# Tuning a nanobody against Altered inheritance of mitochondria protein 1

The target is Altered inheritance of mitochondria protein 1, from Hypocreales.

Target sequence: MLSAIYRPRTLLLTRRAPIPPPRRPYTAPPRPQPSPPETPSMSPAEESIAERLRRVLHPTELLVRDVSGGCGSMYAIDIASPAFRGASILKQQRMVNAALGDVMRGWHGLQLNTRVSE

Starting nanobody, numbered sequentially along its chain: QVQLVESGGGLVQAGGSLRLSCGASGTIDDILNMGWYRQASGKQRELVASIVNKISTVYADSVKGRFTISRDNAKNTVYLQMNSLKPEDTAVYYCKAVILRGDSLEEYWGQGTQVTVSS

Modelled complex:
């Protein structure tokens, strides 16, 4: 009911952490992690989404794919996580939506599959 | 509205052990994960260990087999047992909790506790 209030507050927390937030290099080009050669690689947008989900939900399996033909407006996400244990399917989807937060702003759709993993 | 309080840091010789603890207090709905990050001087903060959904653990490769994370669910407290400490483990260790509140995630950090491992 009051979701608009929660979104801005949750994303920014109460003005900033008392300790400076981790100096994550969100503005500097990260050194690319070496990936196995010859794998279908994710786009930078897909990888940014995947990194966010990994940090919050620690999935054991994760696939993020732009299904809008490269427009970045529609995604398919398949995620297995131990964080989902004991949660209904609806709660699992809410957890993913919460982890994505304002990243989904402007998306036209999301195809989401969630599974419990060990 | 949620506070994380770390304790247990200090100075220890290489090969020694320390146990960190972090208690969460305040208005707590669902803790999705709790764990430890560290930041050595001049380096970026990195994940050390985390407990997900009270059961599953994640460790950085550099600490596997030496560090053990555990949780007392009744007290919303996590512990990091650090054995076989090396000078490279010297850092400020921060507790982090991720809490689901309603439909939103909230991240909380502790103030940090210094761990110094001398040779």
């Amino acid at each position: 009911m009051l979701s608009a209030i929660y979104r801005p507050r949750t994303l920014l927390l109460t003005r900033r952490a008392p300790i400076p937030p981790p100096r994550r290099p969100y503005t500097a080009p990260p050194r690319p992690q070496p990936s196995p050669p010859e794998t279908p690689s994710m786009s930078p947008a897909e990888e940014s989404i995947a990194e966010r989900l990994r940090r919050v939900l620690h999935p054991t399996e994760l696939l993020v794919r732009d299904v809008s033909g490269g427009c970045g407006s529609m995604y398919a996400i398949d995620i297995a996580s131990p964080a989902f244990r004991g949660a209904s399917i609806l709660k699992q989807q809410r957890m993913v939506n919460a982890a994505l937060g304002d990243v989904m702003r402007g998306w036209h759709g999301l195809q989401l599959n969630t599974r419990v993993s060990e | 509205q949620v506070q994380l309080v770390e304790s247990g840091g200090g100075l220890v010789q290489a090969g020694g052990s320390l146990r960190l603890s972090c208690g969460a207090s305040g208005t707590i709905d669902d803790i999705l994960n709790m764990g430890w990050y560290r930041q050595a001087s001049g380096k970026q903060r990195e994940l050390v260990a985390s407990i997900v959904n009270k059961i599953s653990t994640v460790y950085a490769d550099s600490v596997k087999g030496r560090f053990t994370i555990s949780r007392d669910n009744a007290k919303n407290t996590v512990y990091l047992q650090m054995n076989s400490l090396k000078p490279e483990d010297t850092a400020v260790y921060y507790c982090k909790a991720v809490i689901l509140r309603g439909d939103s995630l909230e991240e909380y950090w502790g103030q940090g506790t210094q761990v110094t491992v001398s040779s």

All structures and outcomes here are computer predictions, with nothing measured in a lab.

## CDR3, CDR1 and the target's helices

Trial 1 mutates D to S at position 103 in the binder's CDR3, where the aspartate only grazes target R94 and A98. The mutation is predicted to be harmless but brings no gain, so the start remains the running best. Serine grazes the same residues, suggesting that little depends on this side chain.

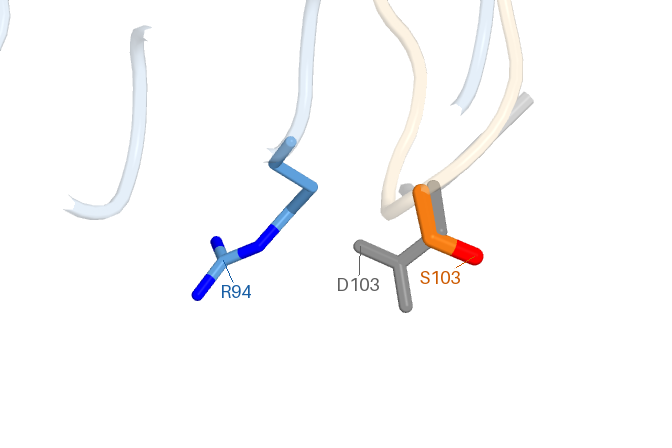
D to S at position 103 near target R94, with the old side chain gray, the new one orange and target residues blue. Here and below, any dashes link polar atoms that lie close in one sampled model; the description keeps to bonds found in a majority of the models.

Trial 2 combines N to S at position 33, in CDR1, with D to G at the peripheral position 103. Binder N33 hydrogen-bonds to the backbone of target V56 and rests against target H58. The pair scores below the running best, and the prediction cannot place it reliably. Serine may be too short to reach that backbone, though a more flexible CDR3 could also contribute.

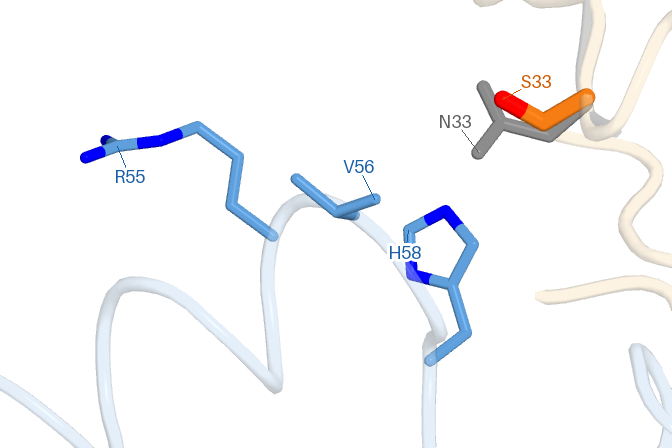
N to S at position 33, overlaid on the earlier pose, with target R55, V56 and H58.

Trial 3 changes the same hydrogen-bonding residue alone, N to I at position 33. Predicted binding is weaker. No dependable pose emerges, but isoleucine's side chain cannot form hydrogen bonds, which suggests that this site needs a polar group.

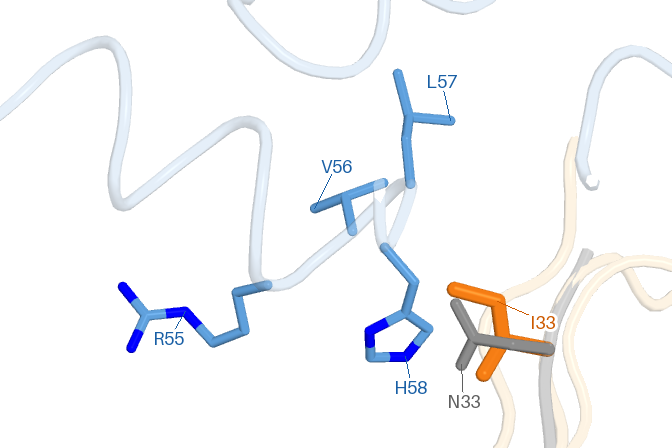
N to I at position 33, overlaid on the earlier pose, with target R55, V56, L57 and H58.

Trial 4 makes S to F at position 104 and L to V at position 105. Binder S104 brushes target A98, while L105 lies against the target's helical residues V56, A98 and A99. The variant comes out far ahead in the prediction and becomes the running best.

Both new residues keep their predecessors' contacts. Elsewhere, binder V98 now meets target V56, and binder E107 forms a salt bridge with target R55, although binder K96 brings a like charge near that arginine and binder L32 eases off target M95. The shorter valine may let CDR3 seat differently, but this trial cannot separate the mutations.

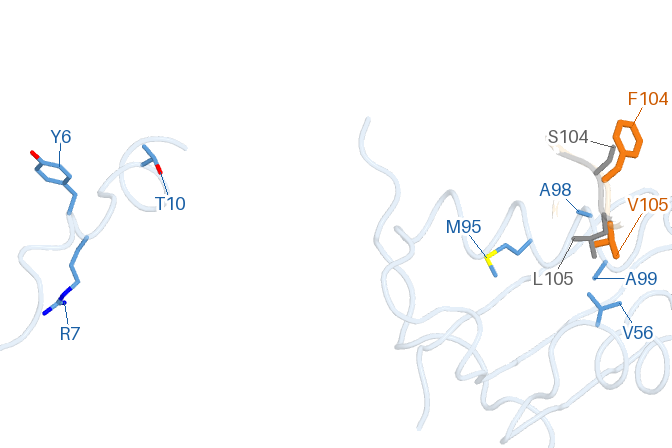
S to F at position 104 and L to V at position 105, with target residues including V56, M95, A98 and A99.

Trial 5 tries N to H at position 33, replacing the asparagine that touches target V56 and H58. This is predicted to improve binding, and H33 joins the running best. Histidine keeps those contacts and adds hydrogen bonds to target H58 and the backbone of target R55, while binder S56 loses a bond to the backbone of target E118. The polar ring probably reaches partners that asparagine cannot.

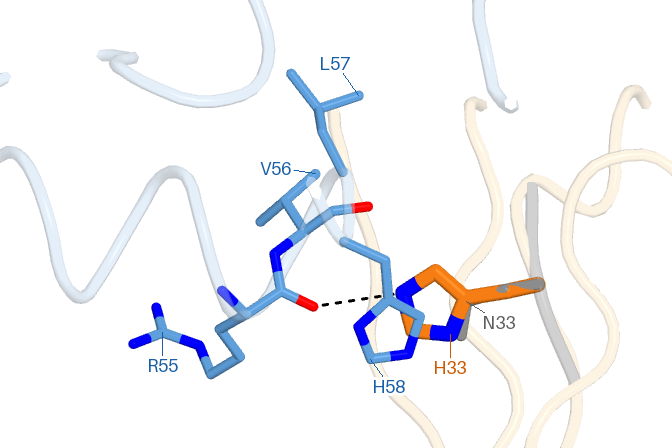
N to H at position 33, with the old binder overlaid on the new pose beside target R55, V56, L57 and H58.

## CDR2 and the neighboring loops

Trial 6 pairs S to I at position 56 with D to E at position 103. Binder S56 sits against target P82, and in the running best D103 now forms a salt bridge with target R94. Together the mutations are predicted to impair binding. I56 still meets target P82, whereas E103 loses the bridge and only skims target A98. Either that loss or the bulkier, nonpolar isoleucine could be responsible.

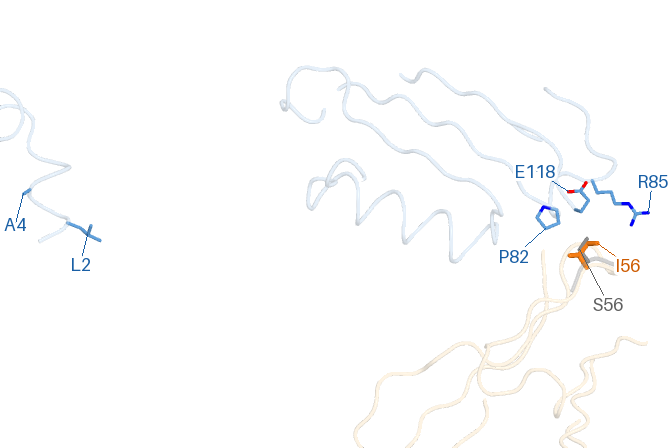
S to I at position 56, with target residues including P82, R85 and E118.

Trial 7 mutates L to W at position 32, a CDR1 leucine in light contact with target V56, L57 and M95. The variant scores far below the running best. Without a reliable pose, its contacts are unknown, though tryptophan may be awkwardly large here.

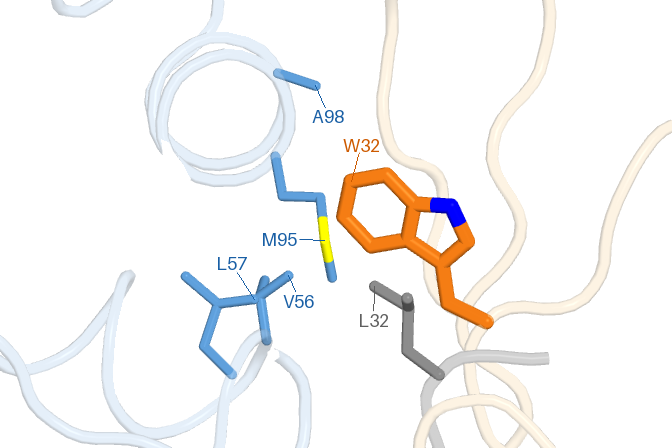
L to W at position 32, with target V56, L57, M95 and A98.

Trial 8 introduces S to D at position 50 and V to W at position 98. Binder S50 touches and hydrogen-bonds to target H58, and binder V98 rests on target V56. Predicted binding is much weaker.

D50 keeps the serine's contacts, but W98 leaves target V56 and merely grazes target R55. Binder H33 also loses its hydrogen bond to target H58, and binder N53 its bond to the backbone of target A83. The large ring may disturb the fit, although the added charge could share the blame.

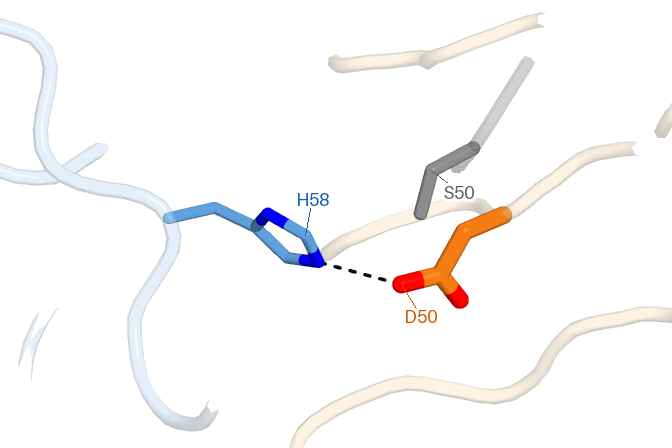
S to D at position 50, with target H58.

Trial 9 makes N to L at position 53 and I to E at position 55. Binder N53 hydrogen-bonds to the backbone of the target loop at P82, A83 and R85, while I55 just reaches target R85. The variant scores about level with the running best and is not kept. L53 retains contact with target A83 but loses the hydrogen bonds, and E55 hardly engages target R85. Binder D30 loses its salt bridge to target K91 as binder L100 settles against target M95, so gains may offset losses.

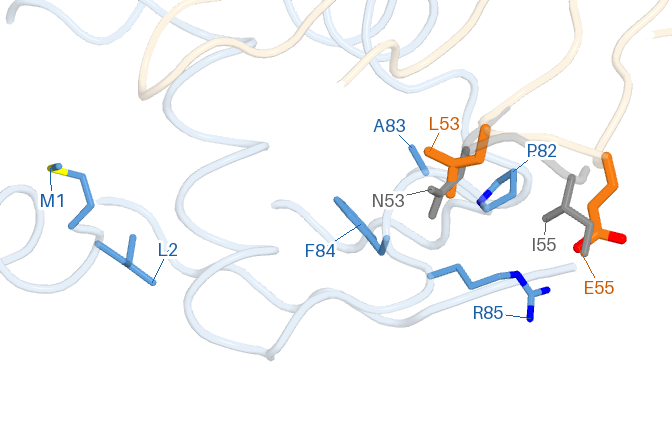
N to L at position 53 and I to E at position 55, with target residues including P82, A83, F84 and R85.

Trial 10 combines T to I at position 57 with V to K at position 98. Binder T57 has no consistent partner, whereas V98 contacts target V56. This design comes out far behind in the prediction and has no trustworthy pose. As in trial 8, a plausible cause is replacing a compact hydrophobic residue at position 98, but neither trial isolates it.

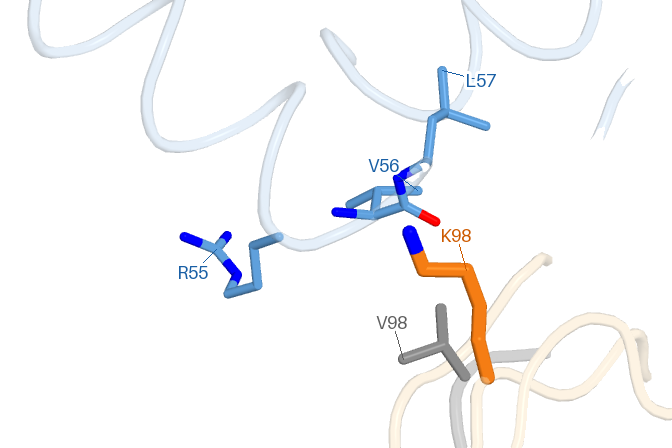
V to K at position 98, overlaid on the earlier pose, with target R55, V56 and L57.

## CDR3 and the patch around target V56, M95 and A98

Trial 11 mutates V to A at position 105, where valine nestles against target V56 and A98. The mutation is predicted to be very harmful. Alanine only skims target V56, A98 and A99, and is probably too small to fill the space. Binder S56 gains a hydrogen bond to target R85 and binder K96 moves away from target R55, but these changes do not compensate.

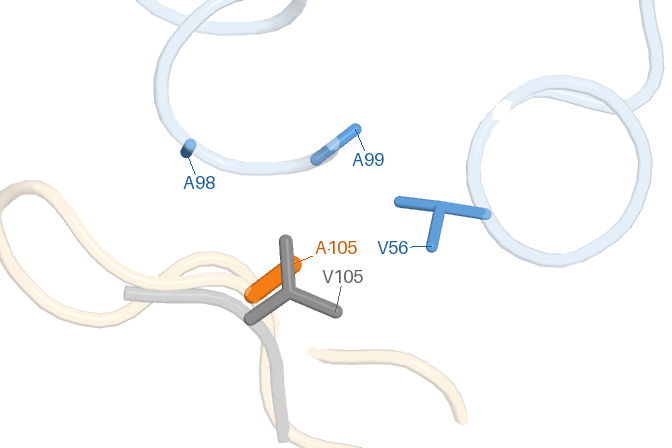
V to A at position 105, with target V56, A98 and A99.

Trial 12 replaces the same packed valine with the starting residue, V to L at position 105. It scores far below the running best. Leucine contacts target V56, A98 and A99, and binder L32 regains target M95, so the contacts alone do not explain the drop. With both smaller and larger residues disfavored, valine's size and branching seem to matter. This reversal also supports a role for V105 in the gain of trial 4.

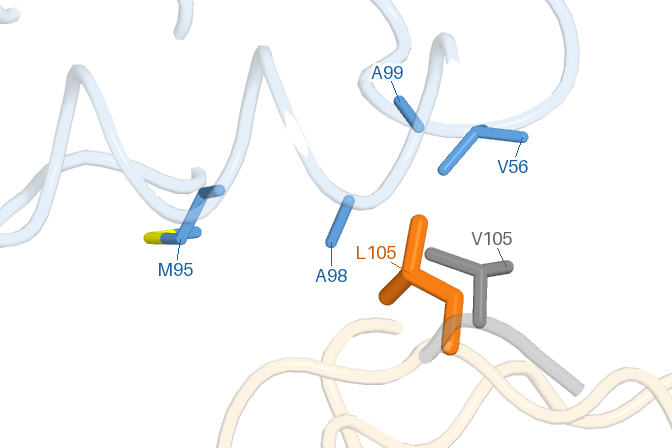
V to L at position 105, with target V56, M95, A98 and A99.

Trial 13 tries L to M at position 100, where leucine lightly touches target M95 and A98. Predicted binding is essentially unchanged, and leucine stays. Methionine lies more fully against target R94, M95 and A98, but the cost of ordering its flexible side chain may cancel the benefit.

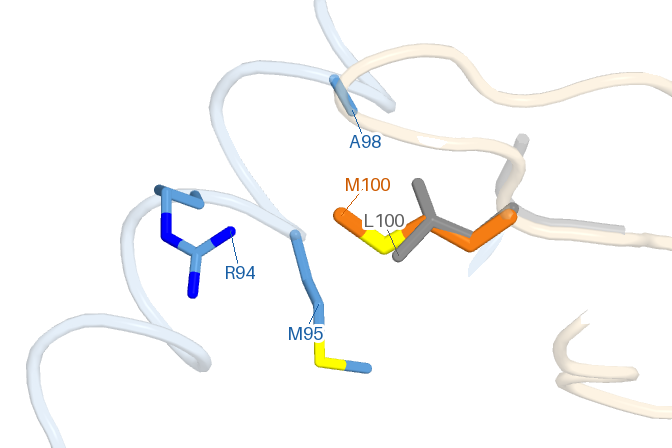
L to M at position 100, with target R94, M95 and A98.

## CDR2 and CDR1 around target R85 and H58

Trial 14 makes I to Y at position 55 and D to K at position 103. Binder I55 brushes target R85, and D103 forms a salt bridge with target R94. The pair is predicted to be harmless, leaving the running best as it is. Y55 leans on target R85, while K103 loses the bridge and grazes target A98. Either the bridge matters little, which would point to I56 in trial 6, or tyrosine makes up for it.

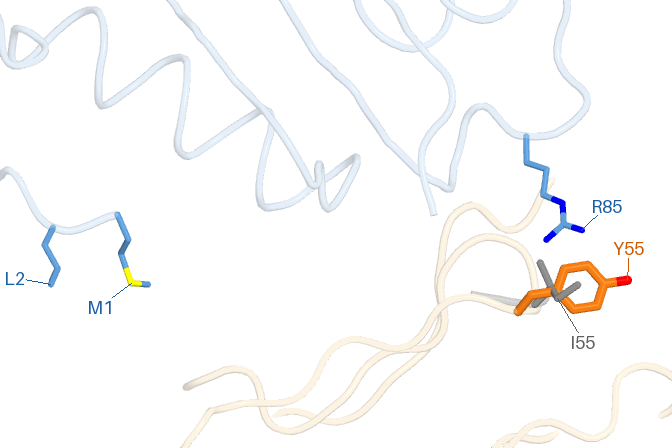
I to Y at position 55, with target M1, L2 and R85.

Trial 15 combines I to D at position 55 with V to M at position 58. Binder I55 has only its glancing contact with target R85, and binder V58 has no steady partner in the running best. Predicted binding is stronger, and both mutations are carried forward.

D55 forms a salt bridge with target R85, and M58 reaches target H58. Binder S56 gains a hydrogen bond to target R85, while binder N53 loses its bond to the backbone of target A83. Charge pairing and methionine's longer reach are both plausible contributors.

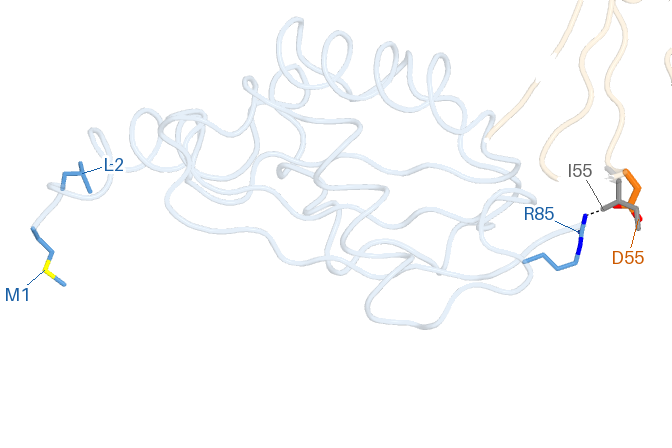
I to D at position 55, with target M1, L2 and R85.

Trial 16 makes H to N at position 33 and F to T at position 104. Binder H33 hydrogen-bonds to target H58 and the backbone of target R55 and V56, while F104 skims target A98. The variant comes out behind in the prediction. N33 loses the bonds to target R55 and H58, and T104 skims target A98 as before. The lost bonds are the likelier cause, consistent with trial 5, though threonine may contribute.

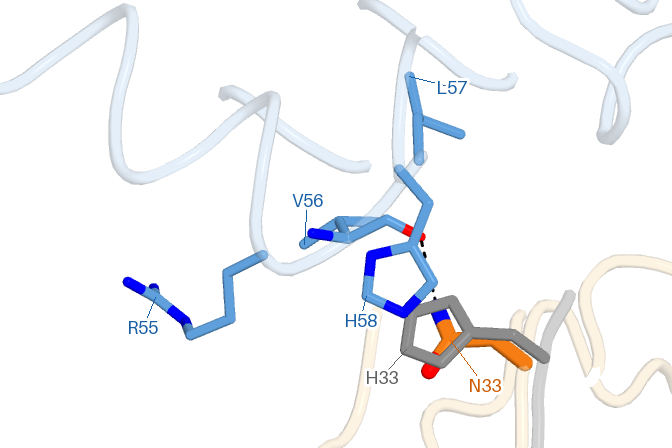
H to N at position 33, with target R55, V56, L57 and H58.

Trial 17 pairs L to W at position 32 with H to N at position 33. Binder L32 lightly touches target V56, L57, A83 and M95, and H33 holds the hydrogen bonds just described. The combination is predicted to impair binding. W32 presses against target V56, L57 and M95, but N33 again loses the bonds to target R55 and H58, and binder D30 loses its bridge to target K91. The extra packing apparently does not repay the lost polar contacts.

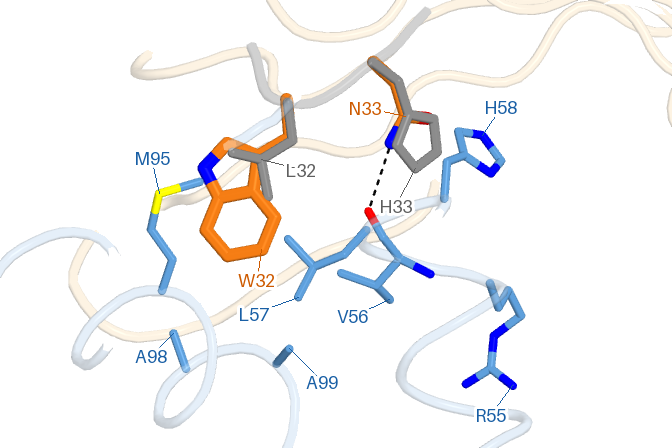
L to W at position 32 and H to N at position 33, with target residues including R55, V56, L57, H58 and M95.

## The interface as a whole

The overall best is the design from trial 15, with predicted binding far stronger than the start. It carries N to H at position 33, I to D at position 55, V to M at position 58, S to F at position 104 and L to V at position 105.

Final sequence: QVQLVESGGGLVQAGGSLRLSCGASGTIDDILHMGWYRQASGKQRELVASIVNKDSTMYADSVKGRFTISRDNAKNTVYLQMNSLKPEDTAVYYCKAVILRGDFVEEYWGQGTQVTVSS

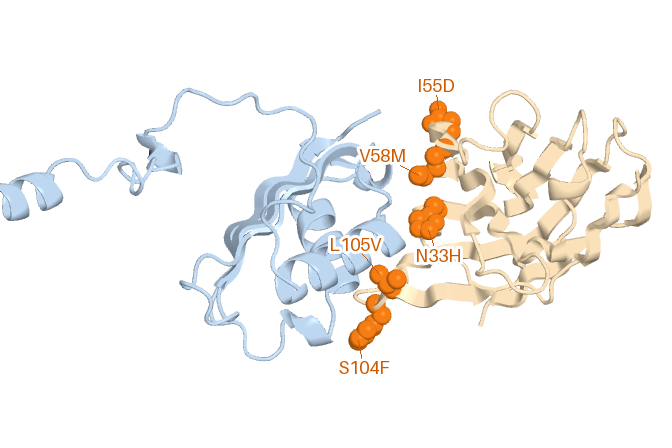
The final complex, with the target pale blue, the binder pale orange and side chains that differ from the start as orange spheres.

The predictions most clearly favor valine at binder position 105, fitted against target V56 and A98, and histidine at position 33, hydrogen-bonded to target H58 and the nearby backbone. Single mutations support both choices.

On the less direct evidence of paired mutations, they favor a compact hydrophobic residue at binder position 98 against target V56, and aspartate at 55 together with methionine at 58, facing target R85 and H58 respectively. Modelled salt bridges from binder D30, D103 and E107 to target K91, R94 and R55 surround these contacts. The separate value of binder F104 is unresolved, and binder positions 53, 100 and 103 tolerate some change.

The predictions disfavor alanine or leucine at binder position 105, isoleucine at 33 and tryptophan at 32, and probably a bulky or charged residue at 98. Against this target, they reward closely matched size and well-placed polar groups more than added contact alone.